# Editing a minibinder against ribosomal protein bS6

The binder covers a β-sheet face of small ribosomal subunit protein bS6, from a PVC group bacterium, along with neighboring loops and helices. This surface mixes exposed hydrophobic side chains with arginines, lysines and glutamates.

Target sequence: MKALYEGLFIFPETLSEEDLDQAIDAVKTELEKLEGSLESSTRLGKRSFARPMKKKKAGIYAIIMFRMDGLKIPAFKHRLKLATNVFRAQFVKKEESEIAQEA

The 76-residue starting binder meets it with two loop segments and its first and third helices.

Starting sequence: SDVRFGAAGYPHINRLLAIKFQVAPGGGIDPPAPADFSEAEKRRIRRTLRRIYRQAPARERAVVARLRRFILKALQ

Modelled complex:
Amino acid sequence: MKALYEGLFIFPETLSEEDLDQAIDAVKTELEKLEGSLESSTRLGKRSFARPMKKKKAGIYAIIMFRMDGLKIPAFKHRLKLATNVFRAQFVKKEESEIAQEA
Amino acid sequence: SDVRFGAAGYPHINRLLAIKFQVAPGGGIDPPAPADFSEAEKRRIRRTLRRIYRQAPARERAVVARLRRFILKALQ
């Protein structure tokens, strides 16, 4: 059964708006390869890090909501590492009560 | 089309992203949890998150709620 997830993604600060579109599309493609779907994306813009992280000073943040079978999350993480221009991602499974309240 | 937020005009989102970075600064895909915080420090951070959520205007509220969840998970 598919669950709803929220992902907090950081992309390289150097991406143009078009490059960011392509990077989010790449995430969508990897989801679809695992029979998941991208539900929405919310771009939060570029933000400086309080301290450099791996010599990077900033990143472009986005929240991506997606549906996926939870058993496929390890495979999705692996694909993000290999196939996408994502500097960081963190996932939270969304509880059904939270979905109902936000609907 | 996608919802977009710039840095200007969204101070509550900006504060939460800074807190998120302080709580879990490393890169990588779904990294293990985070910095060494004492239980007292975790309680202070949770109180700060509640205050920011209560103060956030409607236009920021949904994103603030989502960012709060990311930070709380990292504090586990």

All structures and binding effects described here are computed, not measured. Each variant is built on, and compared with, the best design so far, called the working design. Edited residues always belong to the binder.

1. The first variant combines two loop edits, p.Gly26Glu and p.Asp30Ile. The Gly26 backbone hydrogen-bonds to target Arg88, while Asp30 forms a salt bridge with target Lys77, touches Phe91 and pairs backbones with Ala89. The edits are predicted to compromise affinity. No reliable pose emerges, so contacts cannot show which edit is responsible. The starting binder remains the working design.

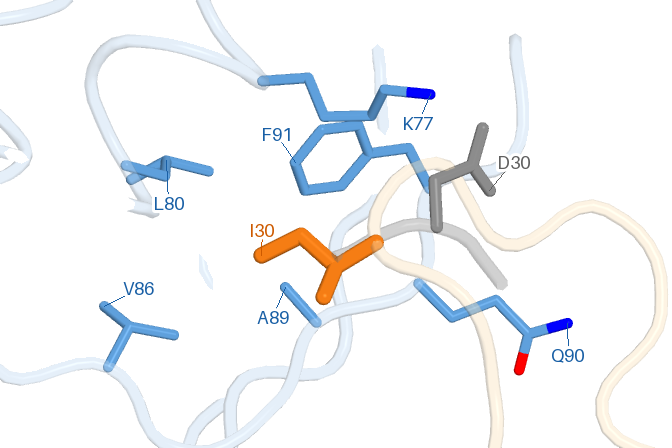
The p.Asp30Ile site, with the old side chain in gray, the new in orange, and target residues including Lys77, Ala89 and Phe91 in blue. Each close-up shows one of several predicted models, with close polar atoms joined by dashes; a bond that most other predictions lack is treated as absent in the text.

2. Next come p.Gly6Pro and p.Lys20Leu. Loop residue Gly6 grazes target Leu44 and Arg47. Lys20, in helix 1, rests on target Leu8, hydrogen-bonds to Gln90 and lies near the positive Arg88. Given these edits, the binder is expected to bind far better. Leu20 packs against target Leu8 and Gln90, Pro6 stays peripheral, and binder Phe5 gains a backbone hydrogen bond to target Arg47. Leucine plausibly relieves charge repulsion and proline may stiffen the loop, though their contributions cannot be separated. Both are carried forward.

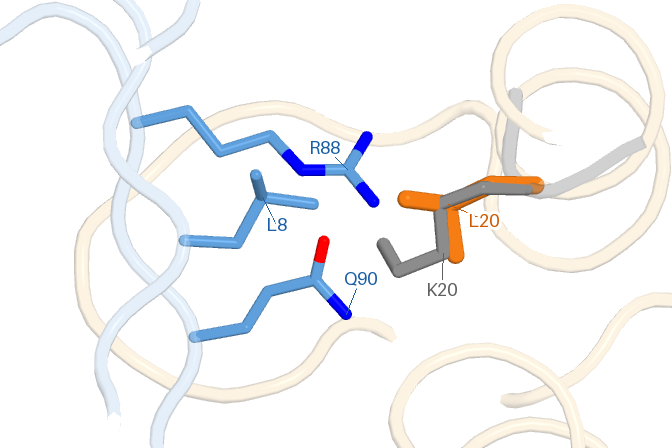
The p.Lys20Leu edit beside target Leu8, Arg88 and Gln90.

3. This variant carries p.Gly27Glu and p.Arg66Lys. Loop residue Gly27 only brushes the target, while Arg66, in helix 3, forms a salt bridge with target Glu6, hydrogen-bonds to Thr42 and lies against Ile63. Predicted binding is essentially preserved. Glu27 reaches target Met53 and Lys54, and Lys66 exchanges arginine's polar bonds for a salt bridge with target Glu102. Gains and losses may cancel, or neither may matter much. The edits are not kept.

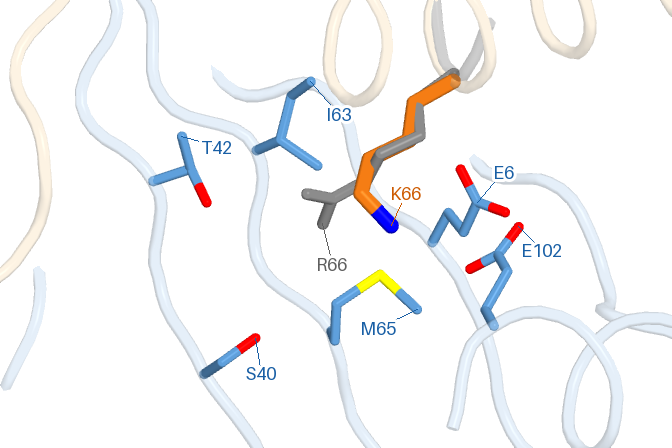
The p.Arg66Lys edit with target Glu6, Thr42, Ile63 and Glu102.

4. Now p.Asp30Ile is tried alone, replacing the aspartate that pairs with target Lys77. A first look at the prediction: it seems to hurt binding badly. Ile30 makes only glancing contact with target Lys77 and Ala89. A hydrocarbon side chain cannot complement lysine's charge, so the lost salt bridge is the likely cause. Asp30 stays.

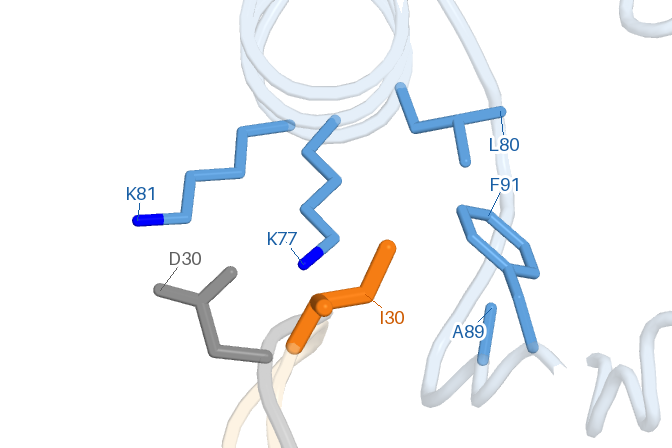
The p.Asp30Ile edit near target Lys77, Ala89 and Phe91.

5. The edit p.Arg66Glu reverses the charge of the residue that contacts target Glu6, Thr42 and Ile63. When it is introduced, the modelled complex is about as tight as before. Glu66 still lies against target Glu6 and Ile63, but loses the salt bridge and hydrogen bond and now faces a like charge. Arginine, lysine and glutamate share this packing, which suggests that charge matters little here. The working design is unchanged.

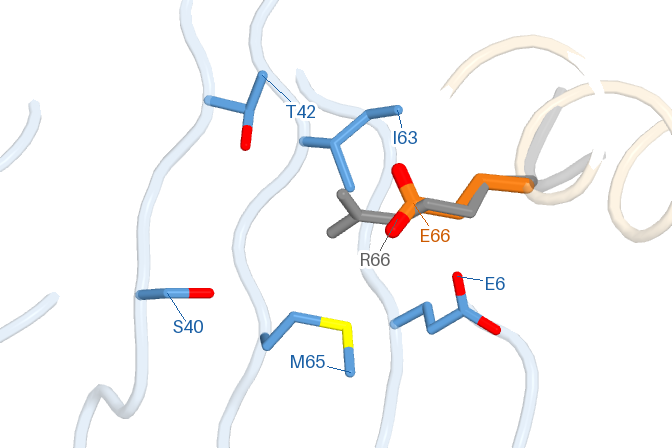
The p.Arg66Glu edit beside target Glu6, Thr42 and Ile63.

6. Here p.Ile29Glu joins p.Leu67Val. Loop residue Ile29 nestles against target Lys77, Leu80 and Lys81, and Leu67, in helix 3, covers target Leu8, Leu44 and Ile63. The pair is predicted to reduce affinity. Both new side chains make only faint contact, and binder Asp30 loses its salt bridge. Reduced hydrophobic packing at either site could account for the result, and neither edit is kept.

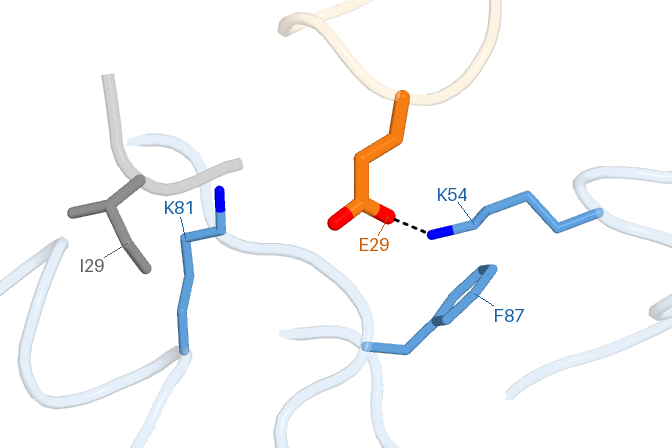
The p.Ile29Glu edit with target Lys54, Lys81 and Phe87, the old binder overlaid on the new pose.

7. The edits p.Ser1Tyr and p.Pro31Trp place aromatic rings in the loops. Ser1 skims target Ser41 and Thr42, and Pro31 has no lasting target contact. With these edits, the binder is expected to bind far worse. Tyr1 remains marginal, while Trp31 lies against target Arg88, Ala89 and Gln90, and binder Gly28 loses its backbone hydrogen bond to target Ala89. The bulky tryptophan may make its contacts at the expense of the surrounding loop, although it is not tested alone. Both edits are dropped.

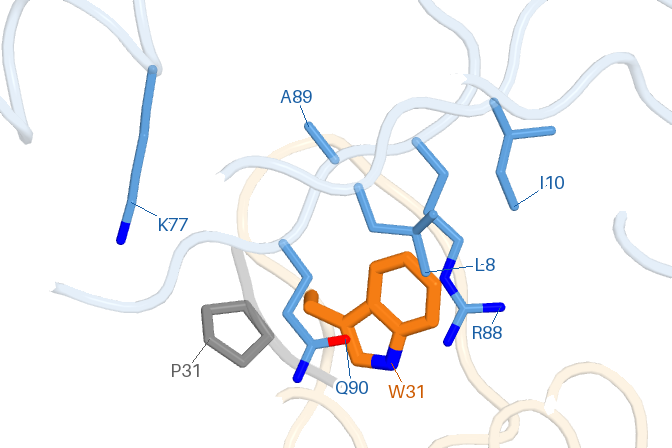
The p.Pro31Trp edit beside target Arg88, Ala89 and Gln90.

8. This variant pairs p.Leu20Phe with p.Ile29Glu. Leu20 touches target Leu8 and Gln90, and Ile29 touches target Lys77, Leu80 and Lys81. Computed binding is impaired. Phe20 keeps leucine's partners, but Glu29 has no stable contact, and binder Gly26 and Gly28 lose their backbone hydrogen bonds to target Phe87, Arg88 and Ala89. This pattern suggests that the loop peels away without its isoleucine, though phenylalanine may also contribute. Neither edit is retained.

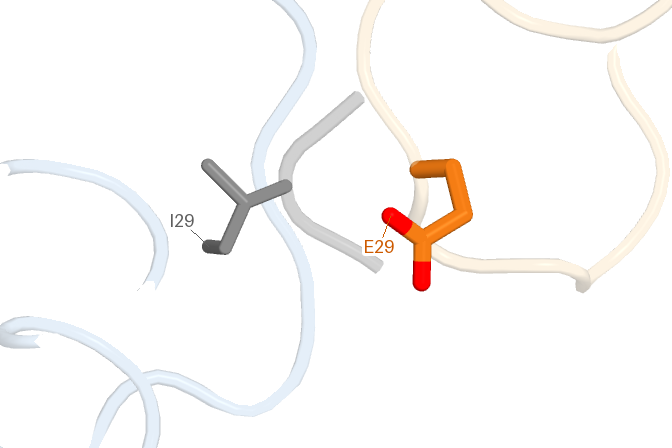
The p.Ile29Glu edit, with the old binder overlaid on the new pose and no target residue near enough to draw.

9. The edit p.Ala58Pro changes a helix 3 residue that makes no consistent target contact. Once it is introduced, the complex is predicted to be tighter. Pro58 also stays off the target, but binder Asp2 gains a salt bridge with target Arg43, and binder Pro31 settles against target Gln90. Any effect is presumably indirect, perhaps through proline's restriction of the backbone. The edit enters the working design.

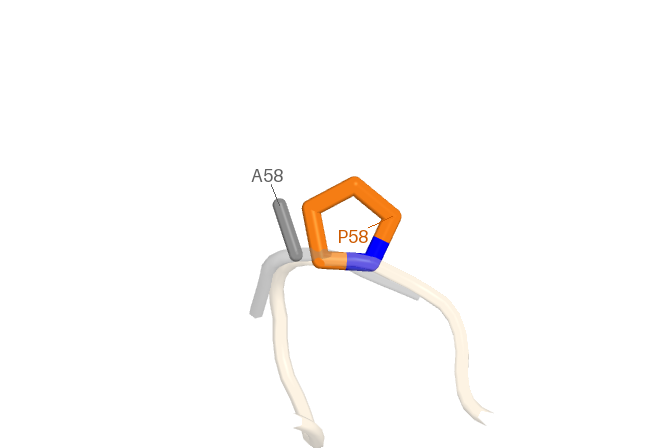
The p.Ala58Pro edit, with no target residue near enough to draw.

10. Next are the loop edits p.Ala7Tyr and p.Gly28Lys. Ala7 touches target Arg47, and Gly28 pairs its backbone with those of target Phe87 and Ala89. The edits are predicted to compromise affinity severely. There is no dependable pose to inspect. Glycine permits close approaches and backbone angles that lysine disfavors, which may matter, but tyrosine could also be responsible. Both edits are discarded.

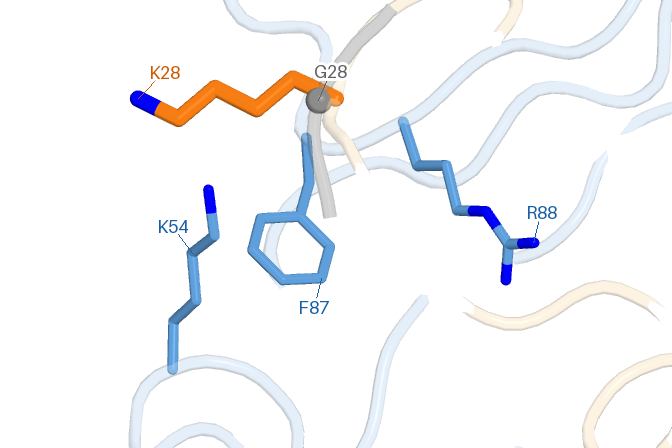
The p.Gly28Lys edit near target Lys54, Phe87 and Arg88.

11. This variant has p.Ile13Arg and p.Asp30Thr. Ile13, in helix 1, grazes target Arg47, while Asp30 bonds to target Lys77 and Ala89. Given both edits, the binder is expected to bind much worse. Its placement is uncertain, so any explanation is tentative: threonine cannot form a salt bridge, and the new arginine might repel target Arg47. The working design stands.

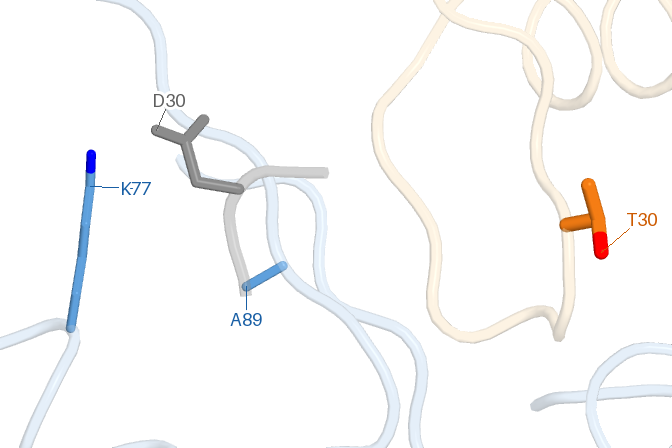
The p.Asp30Thr edit with target Lys77 and Ala89, the variant overlaid on the earlier design's pose.

12. Here p.Pro31Ala accompanies p.Lys73Arg. Pro31 now rests on target Arg88 and Gln90. Lys73, in helix 3, touches target Val92 and hydrogen-bonds to the backbone of target Phe91. Modelled binding is strongly impaired. Ala31 loses proline's contacts, and Arg73 keeps the packing but not the hydrogen bond. A looser loop, the missing bond or both may be the cause. Neither edit is kept.

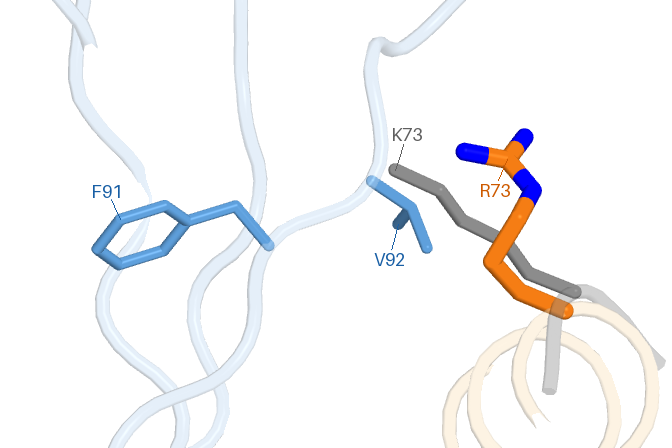
The p.Lys73Arg edit beside target Phe91 and Val92.

13. The edits p.Arg4Glu and p.Ile29Glu add negative charge to both loop segments. Arg4 forms a salt bridge with target Glu17 and lies against Arg43, while Ile29 contacts target Lys77, Leu80, Lys81 and Phe91. In brief, the prediction is that the pair hurts binding greatly. Glu4 touches target Thr42 and takes over binder Val3's backbone bond to target Arg43, suggesting that this segment slips. Its salt bridge is gone, and Glu29 only brushes the target, so both sites may contribute. The edits are rejected.

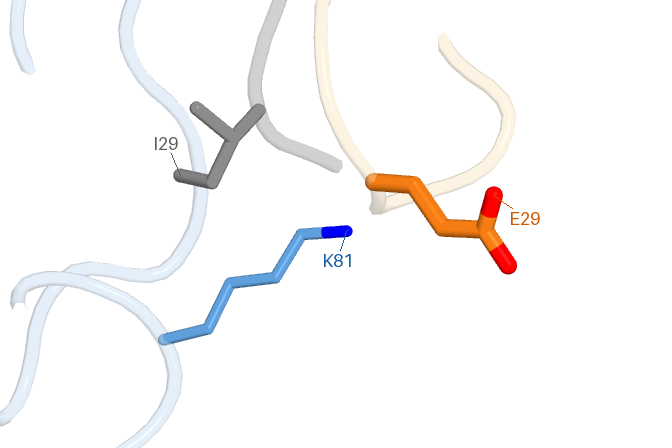
The p.Ile29Glu edit near target Lys81, the old binder overlaid on the new pose.

14. The adjacent edits p.Gly28Met and p.Ile29Gln replace the glycine bonded to target Phe87 and Ala89 and the isoleucine seated by target Leu80. When they are introduced, the computed complex is far weaker. No trustworthy pose results. Added bulk at binder position 28 or polarity at 29 might unseat the loop, but there are no contacts to confirm this. Both original residues stay.

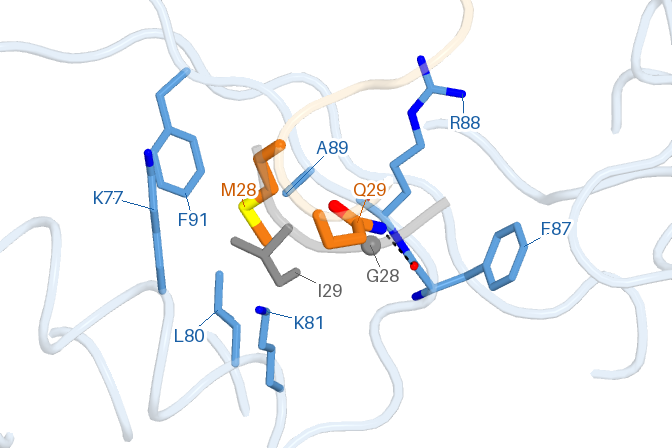
The p.Gly28Met and p.Ile29Gln edits with target Lys77, Leu80, Lys81, Phe87 and Ala89.

15. The edit p.Ala8Glu alters a loop residue with no persistent target contact. It is predicted to lower affinity. Glu8 finds no partner either, and binder Asn14 stops packing against target Arg47. These small changes do not clearly explain the result. Ala8 is retained.

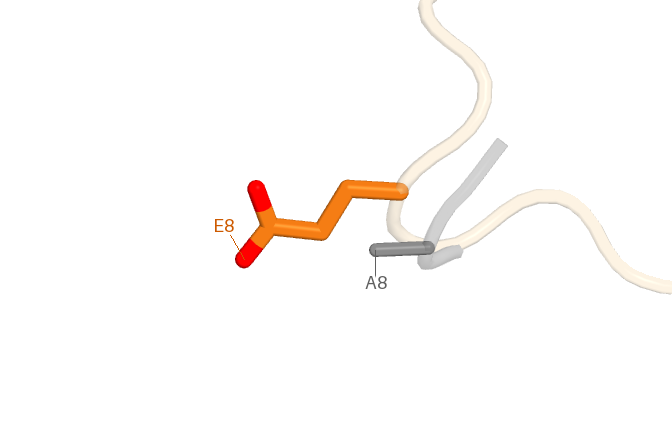
The p.Ala8Glu edit, with no target residue close enough to show.

16. This variant combines p.Phe21Met and p.Leu49Ala. Phe21, in helix 1, lies against target Phe49, Ala50 and Met53, while binder Leu49, in helix 2, is off the interface. With these edits, the binder is expected to bind better. Met21 contacts a different patch, target Ile10 and Arg88, and Ala49 stays off the target. Flexible methionine may fit here better than a rigid ring, although an indirect effect of alanine cannot be excluded. Both edits are carried forward.

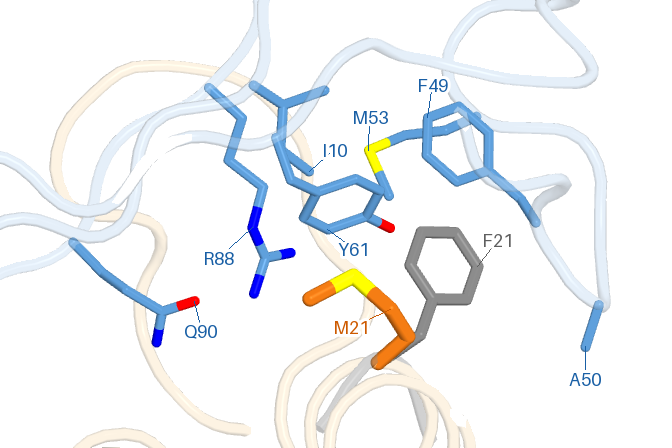
The p.Phe21Met edit among target Ile10, Phe49, Ala50, Met53 and Arg88.

17. Now p.Ile29Glu is tried alone, at a residue that touches target Lys77, Leu80, Lys81 and Val86. Predicted binding is severely impaired. Of those partners, Glu29 keeps only Lys81, and binder Gly28 and Asp30 each lose a backbone hydrogen bond to the target. Nearby lysines might seem to invite an acid, but their hydrocarbon stems, together with leucine and valine, apparently form a site for a hydrophobic side chain. Ile29 stays.

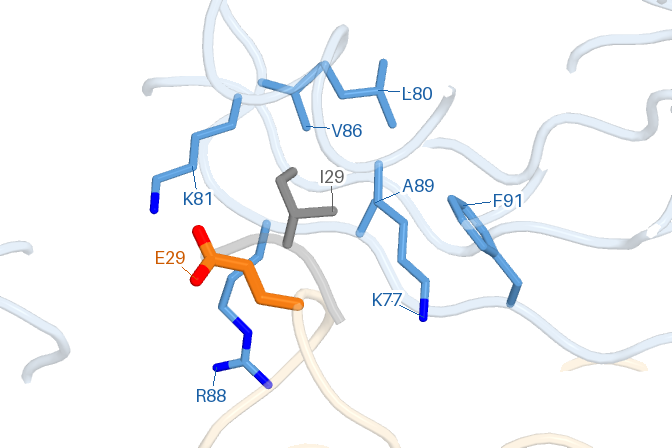
The p.Ile29Glu edit among target Lys77, Leu80, Lys81 and Val86.

18. The edits p.Arg66Pro and p.Arg69His both fall in helix 3. Arg66 contacts target Glu6, Thr42 and Ile63, and Arg69 forms a salt bridge with target Glu98. Reading the prediction, the pair seems to hurt binding. Pro66 keeps the packing, and His69 hydrogen-bonds to target Glu6 and touches Val92, but both salt bridges vanish and binder Leu67 leaves target Leu8. Since binder position 66 tolerates charge reversal, helix distortion by proline or the loss of Arg69 is a likelier cause than the lost charge at 66. Neither edit is kept.

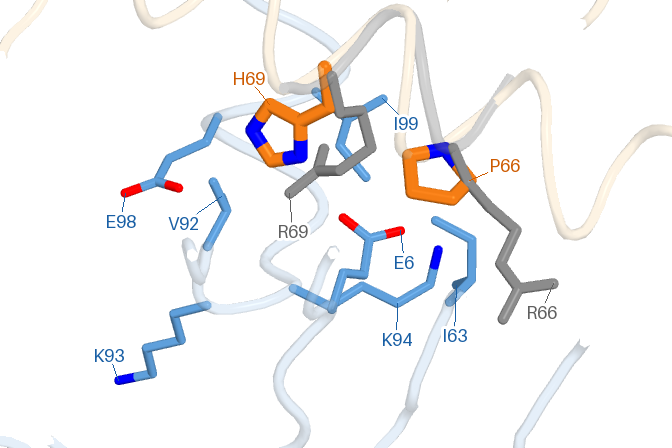
The p.Arg66Pro and p.Arg69His edits with target Glu6, Ile63, Val92 and Glu98.

The best design overall carries p.Gly6Pro, p.Lys20Leu, p.Phe21Met, p.Leu49Ala and p.Ala58Pro. It is predicted to bind far better than the starting binder, with a confidently modelled interface.

Final sequence: SDVRFPAAGYPHINRLLAILMQVAPGGGIDPPAPADFSEAEKRRIRRTARRIYRQAPPRERAVVARLRRFILKALQ

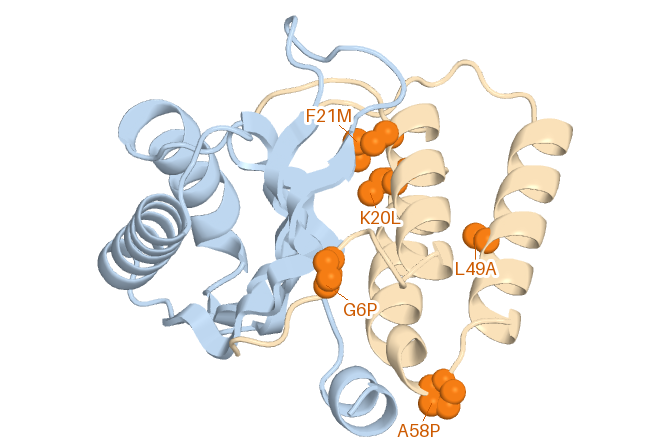
The final complex, with the target in pale blue, the binder in pale orange and side chains that differ from the start as orange spheres.

Against this target, the predictions most clearly favor a binder loop fitted along target Phe87 to Ala89. It needs a hydrophobic side chain at binder position 29 and appears to need an acid at 30, facing target Lys77. Single edits support both preferences. Paired edits also argue for keeping binder Gly26 and Gly28, which bond through their backbones, and the compact Pro31.

Over the sheet, the predictions favor nonpolar side chains, with binder Leu20 and Met21 near target Gln90, Ile10 and Arg88, though each arrives with a second edit. Binder Phe5, Leu17 and Phe70 supply further packing but are never varied. Binder Arg4, Leu67, Arg69 and Lys73 look worth keeping on the evidence of paired edits, while position 66 is tolerant of either charge. Proline is favored at binder position 58 and accepted at 6, despite little direct contact.

The predictions disfavor polar replacements for binder Ile29, loss of the charge on Asp30, added bulk in that loop, glutamate at position 8 and, less certainly, proline in the middle of helix 3.